How do you grip a helix whose greasy side chains are interspersed with positive charges? That is the problem posed by this site on a GST N-terminal domain-containing protein from Grimontia sp. AD028. The binder is a nanobody, numbered sequentially along its chain. All structures and binding outcomes here are computed, not measured.

Target: MNKIFKNAGLMPSKTIHTKKGRSMPELNAHNLYHKNYCPFCLKVRAALKMMNLDVALVDVGADREAYQELVTEGGRGMVPCLRIEHDDGTVEWMYESDDIIEYFEENFAK

Starting binder: QVQLQESGGGLVQAGGSLRLSCAASGNIEGLISEGWYRQAPGKEREFVAAIVWGTIKFYADSVKGRFTISRDNAKNTVYLQMNSLKPEDTAVYYCASDANYYWGQGTQVTVSS

The two are predicted to dock like this:
């Protein structure tokens, strides 16, 4: 499946690929990477409260390993960022507060 | 641009109350979030409270249950009602808005024991 991309070990791991044909992950497979009291992070959290969605938070200002994961696996050390773990074990990283809000509104709000 | 002007600071005994105001003027259409931060001598500025879209409120754990943020939309003014004040609440309090792009000049709150 990604055998043609395993050249020299520089290719993405088999646990990260573009989403395709998957069922929607449950809410508990989502983690919002944020900094306490970051204004754009508060905007996302406020939107989640308005939708009555309880999404787990990961504080990258207090957790250096989480910050490093965001940088290396997500690609940017910017928050807010939504980490989505799909049923097949792959991880999607979604940046930008408005995109995150739209994602939850479209997929989890009534 | 947006200008923020704080008022309502002062000296108060422990257990007392104060109400801070933050009046916004200028090009204020489209402001999403407003909040309060404080800075005690020798410490970093820390979050106190925020109100988003004029309705959703957030508080630091250290002030939850004692402080209340609210907004008067007609006056474009955000309030911080501070009850049951403690000496550790002593700080310069700053109003901030629009992803903390705009800041007021600060107002001193001193709580004597």

The target's helical surface offers nonpolar Pro39, Phe40, Leu42, Ala46, Ala47 and Met50, among charged Lys43, Arg45 and Lys49, with Tyr37 in a neighbouring loop. The binder covers it with Ile32 in CDR1, framework Phe47, CDR2 residues Val52, Trp53, Ile56 and Phe58, and CDR3 residues Ala99 and Asn100. Each variant mutates the reference, the best design so far, and is compared with it.

What verdict would you give Ser33 to Ala in CDR1, together with Tyr59 to Phe in CDR2?

Result: Unfavourable; predicted binding goes down. Ser33 has no stable target contact and Tyr59 only grazes the target's Tyr37, yet removing their hydroxyls leaves no reliably modelled complex. The contacts do not explain why. The starting design remains the reference.

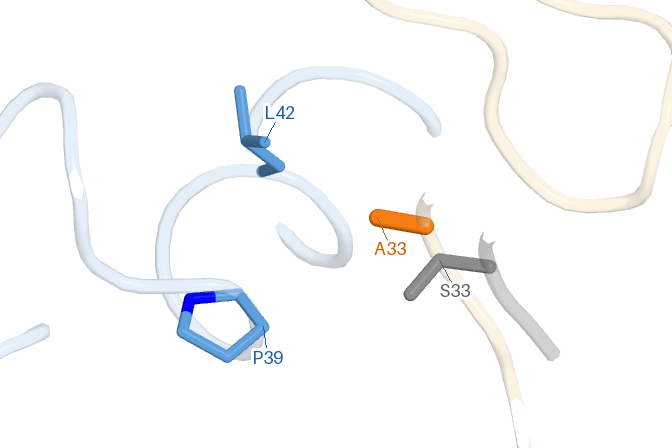
Ser33 to Ala near the target's Pro39 and Leu42, with the old side chain gray, the new one orange and target residues blue. Here and below, any dashes link polar atoms that lie close in one sampled model; the text goes by what most predictions agree on, which may be fewer bonds.

Would the binder bind better or worse after Ile28 to Thr in CDR1 and Ala99 to Leu?

Result: Much better, the prediction says. Ala99 touches only the target's Phe40, whereas leucine also reaches Pro39 and Lys43, and the binder's Ile56 gains contact with Lys49. Position 28 has no lasting contact either way, so fuller nonpolar packing at 99 is the likelier cause, though it is not isolated. Both mutations enter the reference.

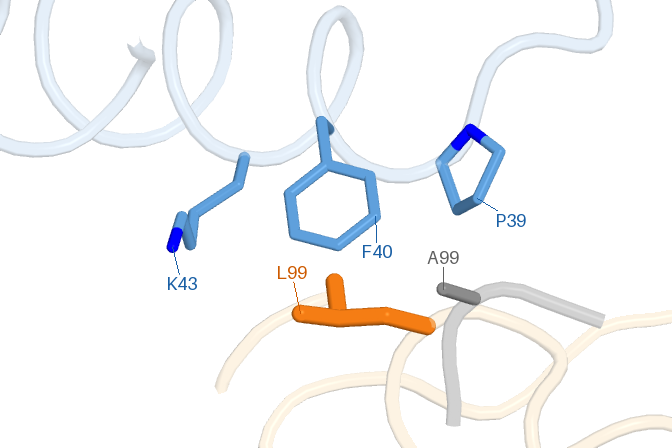
Ala99 to Leu beside the target's Pro39, Phe40 and Lys43.

Is Leu99 to Trp expected to be affinity-enhancing or affinity-reducing?

Result: Expected to be strongly reducing. Tryptophan keeps the target's Pro39 and Lys43 but loses Phe40, while the binder's Ile32 and Trp53 both lose Lys43. The bulky ring probably disturbs the packing around it. Leu99 stays.

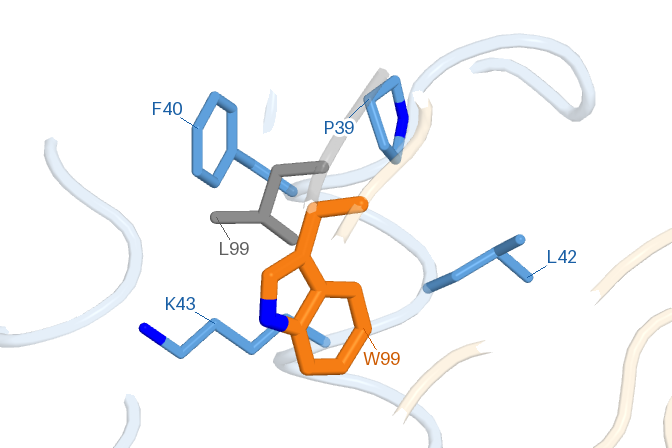
Leu99 to Trp with the target's Pro39, Phe40, Leu42 and Lys43.

Can you estimate whether Val52 to Ile strengthens, weakens or preserves binding?

Result: Weakens it greatly, by this estimate. Valine rests against the target's Leu42 and Ala46; with isoleucine, no dependable pose emerges. The spot may be too snug for an extra carbon, and valine is retained.

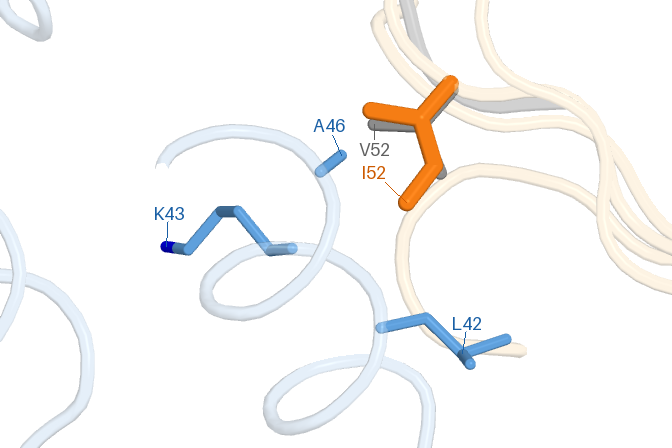
Val52 to Ile, overlaid on the earlier pose, near the target's Leu42, Lys43 and Ala46.

How would you judge Val52 to Thr?

Result: Very unfavourable; predicted binding drops sharply. Again the complex cannot be modelled with confidence. Threonine is about valine's size but swaps a methyl for a hydroxyl, so facing the target's Leu42 and Ala46 seems to require nonpolar character as well as fit. The reference is unchanged.

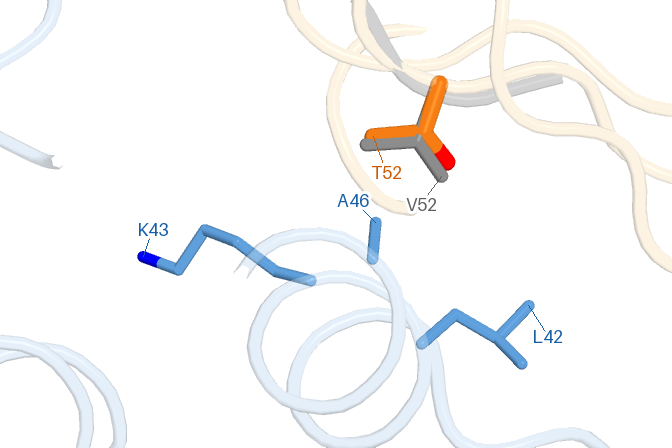
Val52 to Thr, overlaid on the earlier pose, near the target's Leu42, Lys43 and Ala46.

Would binding be better or worse after Ser33 to Thr and Trp53 to Phe?

Result: Better, as modelled. Phenylalanine covers the same target residues as tryptophan: Lys43, Ala46, Ala47 and Met50. Thr33 brushes Pro39, which serine did not. The smaller ring may sit more comfortably, but neither mutation can be credited alone. Both are carried forward.

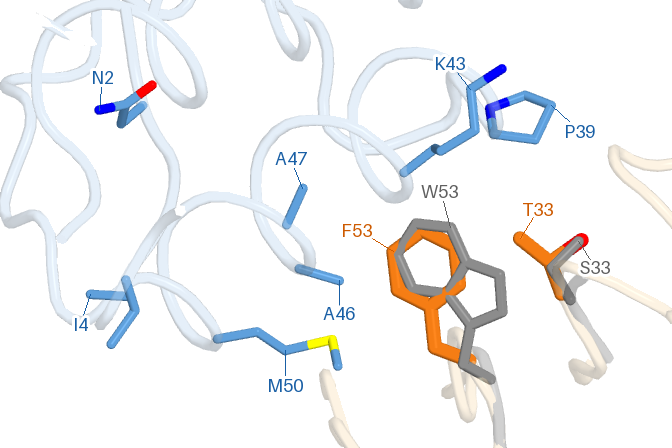
Trp53 to Phe and Ser33 to Thr, with target residues including Pro39, Lys43, Ala46, Ala47 and Met50.

Should Phe53 to Asp with Phe58 to Asp enhance or reduce affinity?

Result: Expected to reduce it severely. In the reference, Phe53 lies over its patch around the target's Ala47, and Phe58 over Leu42, Arg45, Ala46 and Lys49. With aspartates there is no credible pose. Nearby positive charges apparently cannot make up for losing both rings, so the phenylalanines stay.

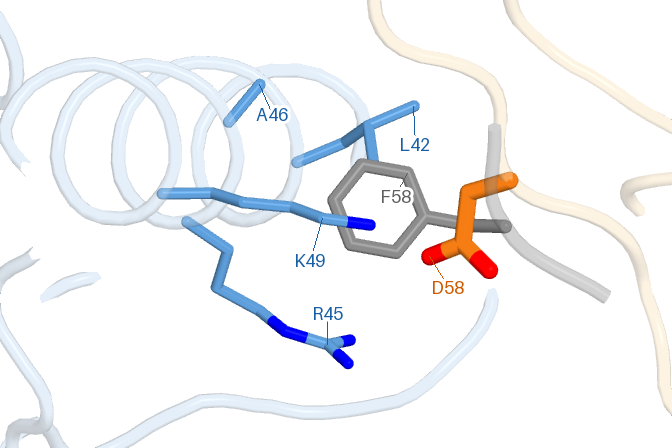
Phe58 to Asp beside the target's Leu42, Arg45, Ala46 and Lys49.

What is your estimate for Phe53 to His with Leu99 to Val: stronger, weaker or preserved binding?

Result: Weaker, by this estimate. Histidine keeps only Met50 of the target patch, and the shorter valine holds Pro39 and Phe40 but misses Lys43. Phe58 also loses Lys49, and a hydrogen bond from the binder's Tyr37 to the backbone of the target's Tyr37 disappears. Either mutation could be responsible; neither is kept.

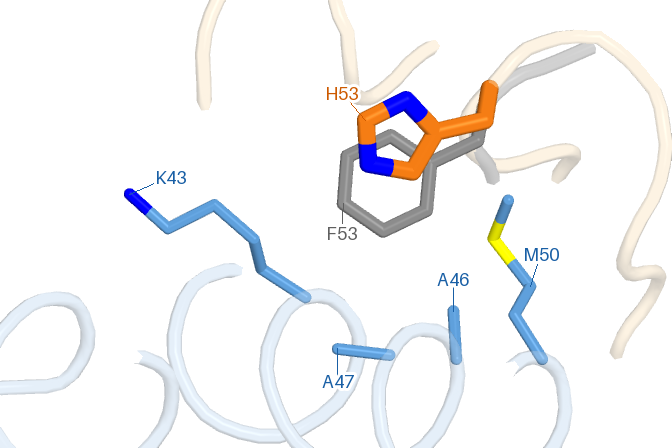
Phe53 to His with the target's Lys43, Ala46, Ala47 and Met50.

What verdict would you give Leu99 to Phe with Asn100 to Asp?

Result: Very unfavourable; computed binding falls steeply. Phe99 retains the target's Pro39 but loses Phe40 and Lys43, and Asp100 gives up asparagine's contact with Pro39. The Tyr37 hydrogen bond and Phe58's contact with Lys49 go too. As with tryptophan, a ring may fit poorly at 99, though the new charge could share the blame. The reference stands.

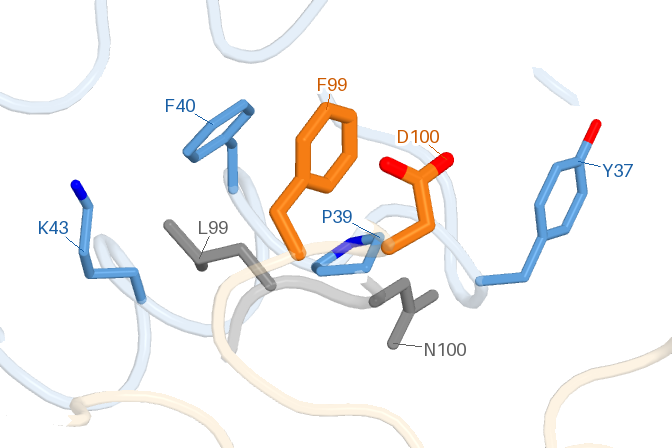
Leu99 to Phe and Asn100 to Asp near the target's Tyr37, Pro39, Phe40 and Lys43.

Would the binder do better or worse with Phe53 to Asn and Phe58 to Leu?

Result: Much worse, by prediction. Asn53 makes no persistent contact, and Leu58 keeps the target's Leu42, Arg45 and Ala46 but not Lys49. The binder's Lys57 gains a backbone hydrogen bond with Lys49, but Ile32 loses Lys43, Phe47 loses the target's Tyr37, and the Tyr37 hydrogen bond breaks. Smaller side chains seem to loosen the whole interface, and both are discarded.

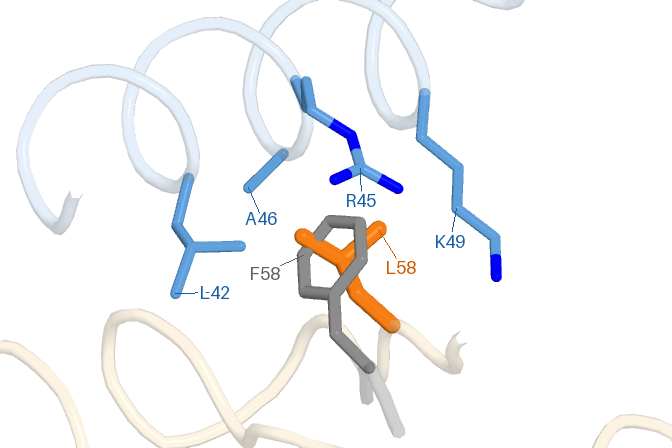
Phe58 to Leu beside the target's Leu42, Arg45, Ala46 and Lys49.

Is Asn100 to Lys expected to enhance or reduce affinity?

Result: Expected to reduce it greatly. Lysine loses the contact with the target's Pro39, neighbouring Leu99 loses Lys43, and the Tyr37 hydrogen bond is absent. Since aspartate also leaves Pro39, this position may prefer a compact, uncharged side chain. Asn100 stays.

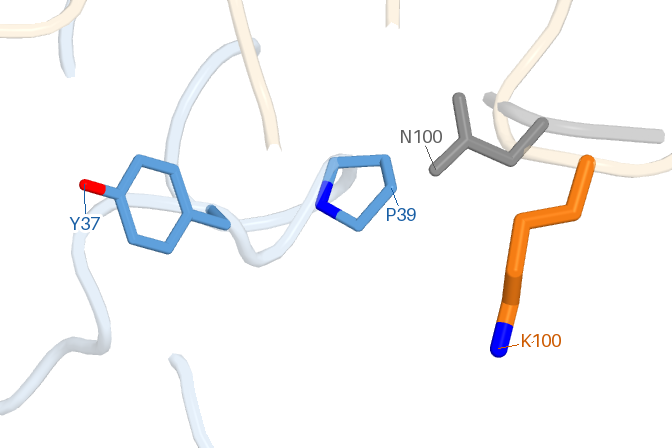
Asn100 to Lys near the target's Tyr37 and Pro39.

Would you estimate that Ala50 to Met in CDR2, with Phe58 to Ile, strengthens, weakens or preserves binding?

Result: Weakens it substantially, by this estimate. The binder's new methionine presses on the target's Leu42, which alanine only skims, but Ile58 holds just Leu42 and Arg45, losing Ala46 and Lys49. Lost ring coverage or crowding by methionine could explain the drop. Neither mutation is adopted.

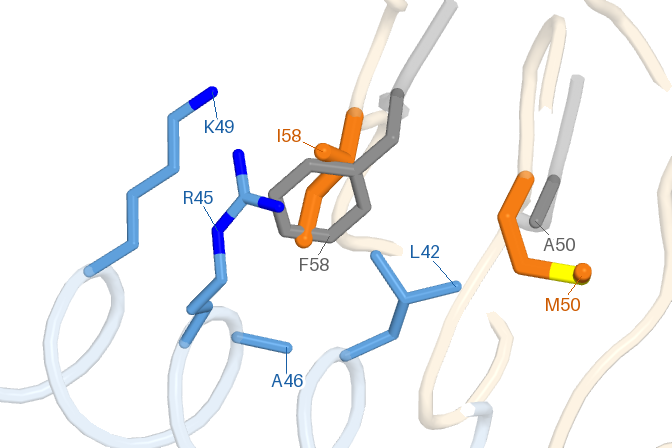
Phe58 to Ile and Ala50 to Met with the target's Leu42, Arg45, Ala46 and Lys49.

What is your verdict on Ile56 to Leu?

Result: Neutral; predicted binding is about flat. Leucine keeps the target's Ala46 and Met50 while letting go of Lys49, suggesting that the nonpolar contacts matter more here than the exact branching. The reference keeps Ile56.

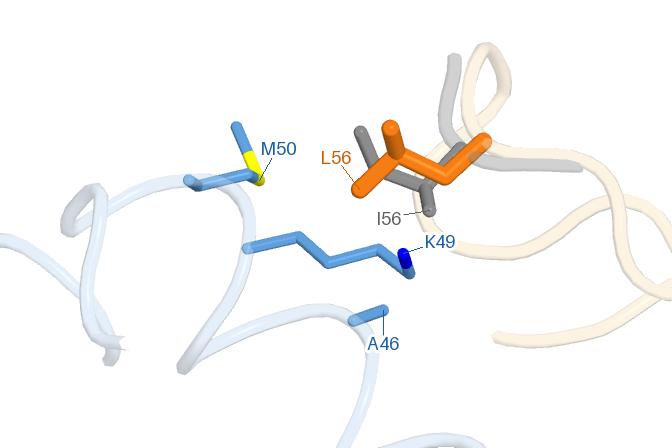
Ile56 to Leu beside the target's Ala46, Lys49 and Met50.

Would the binder bind better or worse after Ile32 to Asp?

Result: Better, according to the prediction. Isoleucine simply leans on the target's Lys43; aspartate keeps that contact and adds a salt bridge. The charge pairing probably outweighs the accompanying loss of the Tyr37 hydrogen bond and of Phe58's contact with Lys49, so neither appears essential. Asp32 joins the reference.

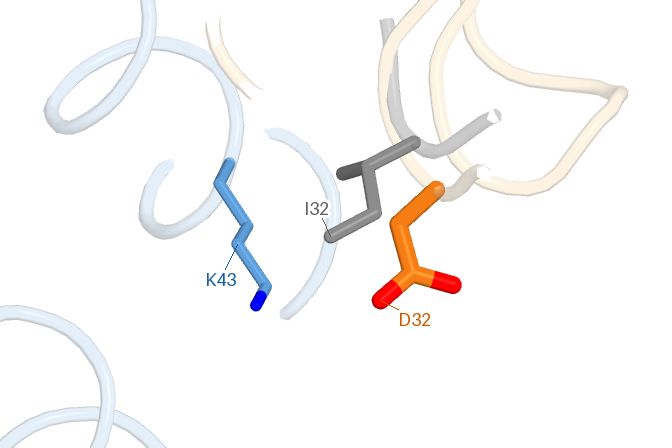
Ile32 to Asp beside the target's Lys43.

Is Phe53 to Leu likely to be affinity-enhancing or affinity-reducing?

Result: Expected to be strongly reducing. Leucine abandons the target's Lys43, Ala46, Ala47 and Met50 and turns up against Pro39 and Leu42, suggesting that the binder has shifted. Being hydrophobic is apparently not enough to anchor this position. Phe53 stays.

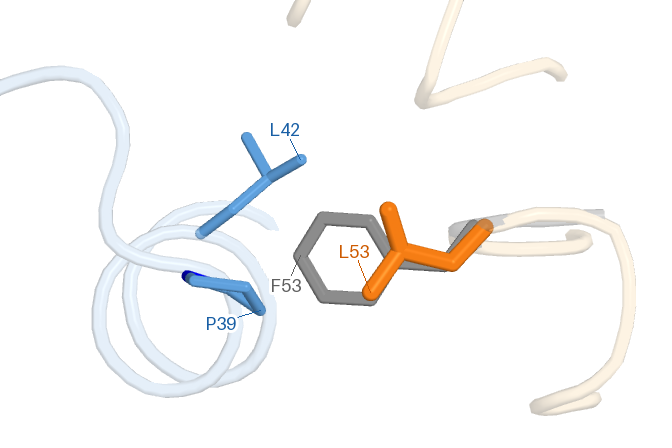
Phe53 to Leu, with the old binder overlaid on the new pose, near the target's Pro39 and Leu42.

What is your best estimate of how Val52 to His affects binding?

Result: Weakens it greatly, by this estimate. Valine sits against the target's Ala46, whereas histidine yields no trustworthy pose. It is both larger and more polar, combining the likely drawbacks of isoleucine and threonine. Valine remains.

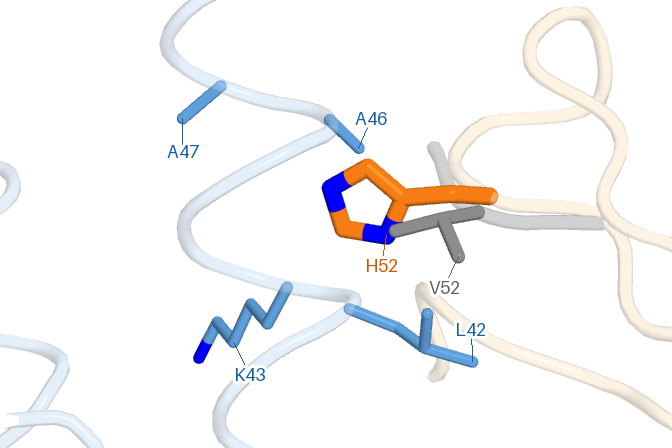
Val52 to His, overlaid on the earlier pose, near the target's Leu42, Lys43, Ala46 and Ala47.

What verdict would you give Phe58 to Pro with Tyr59 to Met?

Result: Very unfavourable; predicted binding goes far down. Phe58 covers the target's Leu42, Arg45 and Ala46, and Tyr59 grazes its Tyr37, but the variant has no convincing pose. Proline removes the aromatic ring and may distort the backbone, though methionine's effect cannot be separated. Neither is kept.

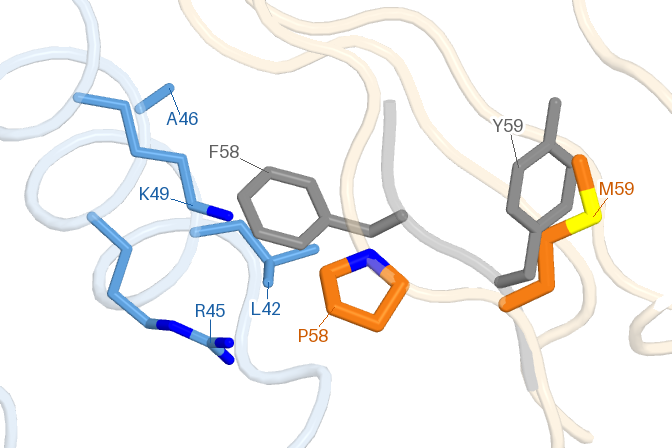
Phe58 to Pro and Tyr59 to Met, overlaid on the earlier pose, near the target's Leu42, Arg45, Ala46 and Lys49.

The best design overall carries Ile28 to Thr, Ile32 to Asp, Ser33 to Thr, Trp53 to Phe and Ala99 to Leu. It is predicted to bind far better than the starting design, with a confidently modelled interface.

Final binder: QVQLQESGGGLVQAGGSLRLSCAASGNTEGLDTEGWYRQAPGKEREFVAAIVFGTIKFYADSVKGRFTISRDNAKNTVYLQMNSLKPEDTAVYYCASDLNYYWGQGTQVTVSS

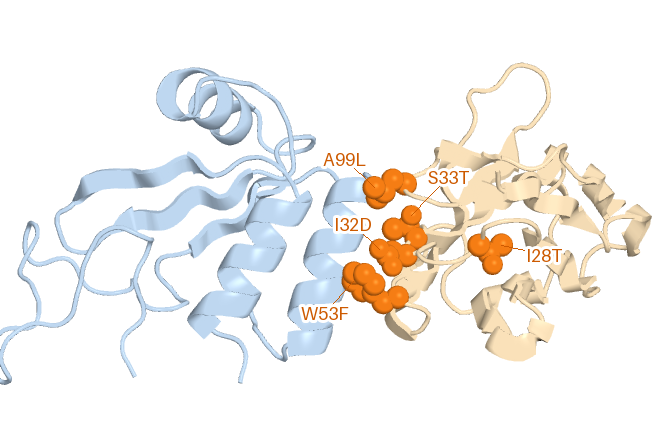
The final complex, with the target pale blue, the binder pale orange and side chains that differ from the start as orange spheres.

So what does this target want? The predictions favor a closely fitted nonpolar surface with a well-placed negative charge. In CDR2, that means valine at 52 against the target's Ala46, phenylalanine at 53 over Lys43, Ala46, Ala47 and Met50, and isoleucine or leucine at 56. Phenylalanine at 58, over Leu42, Arg45 and Ala46, also looks important, though it is never mutated alone. In CDR3, they favor leucine at 99, spanning Pro39, Phe40 and Lys43, and asparagine at 100 against Pro39. Aspartate at 32 pairs with Lys43. Framework Phe47, on Tyr37 and Leu42, and Asp61, in a backbone hydrogen bond with the target's Tyr37, complete the interface but are untested.

The predictions argue against larger or more polar residues at 52, aromatic rings at 99, charges at 100, and trading the rings at 53 and 58 for aliphatic or polar side chains. They favor an acid where it can reach the target's Lys43 while the nonpolar packing stays in place.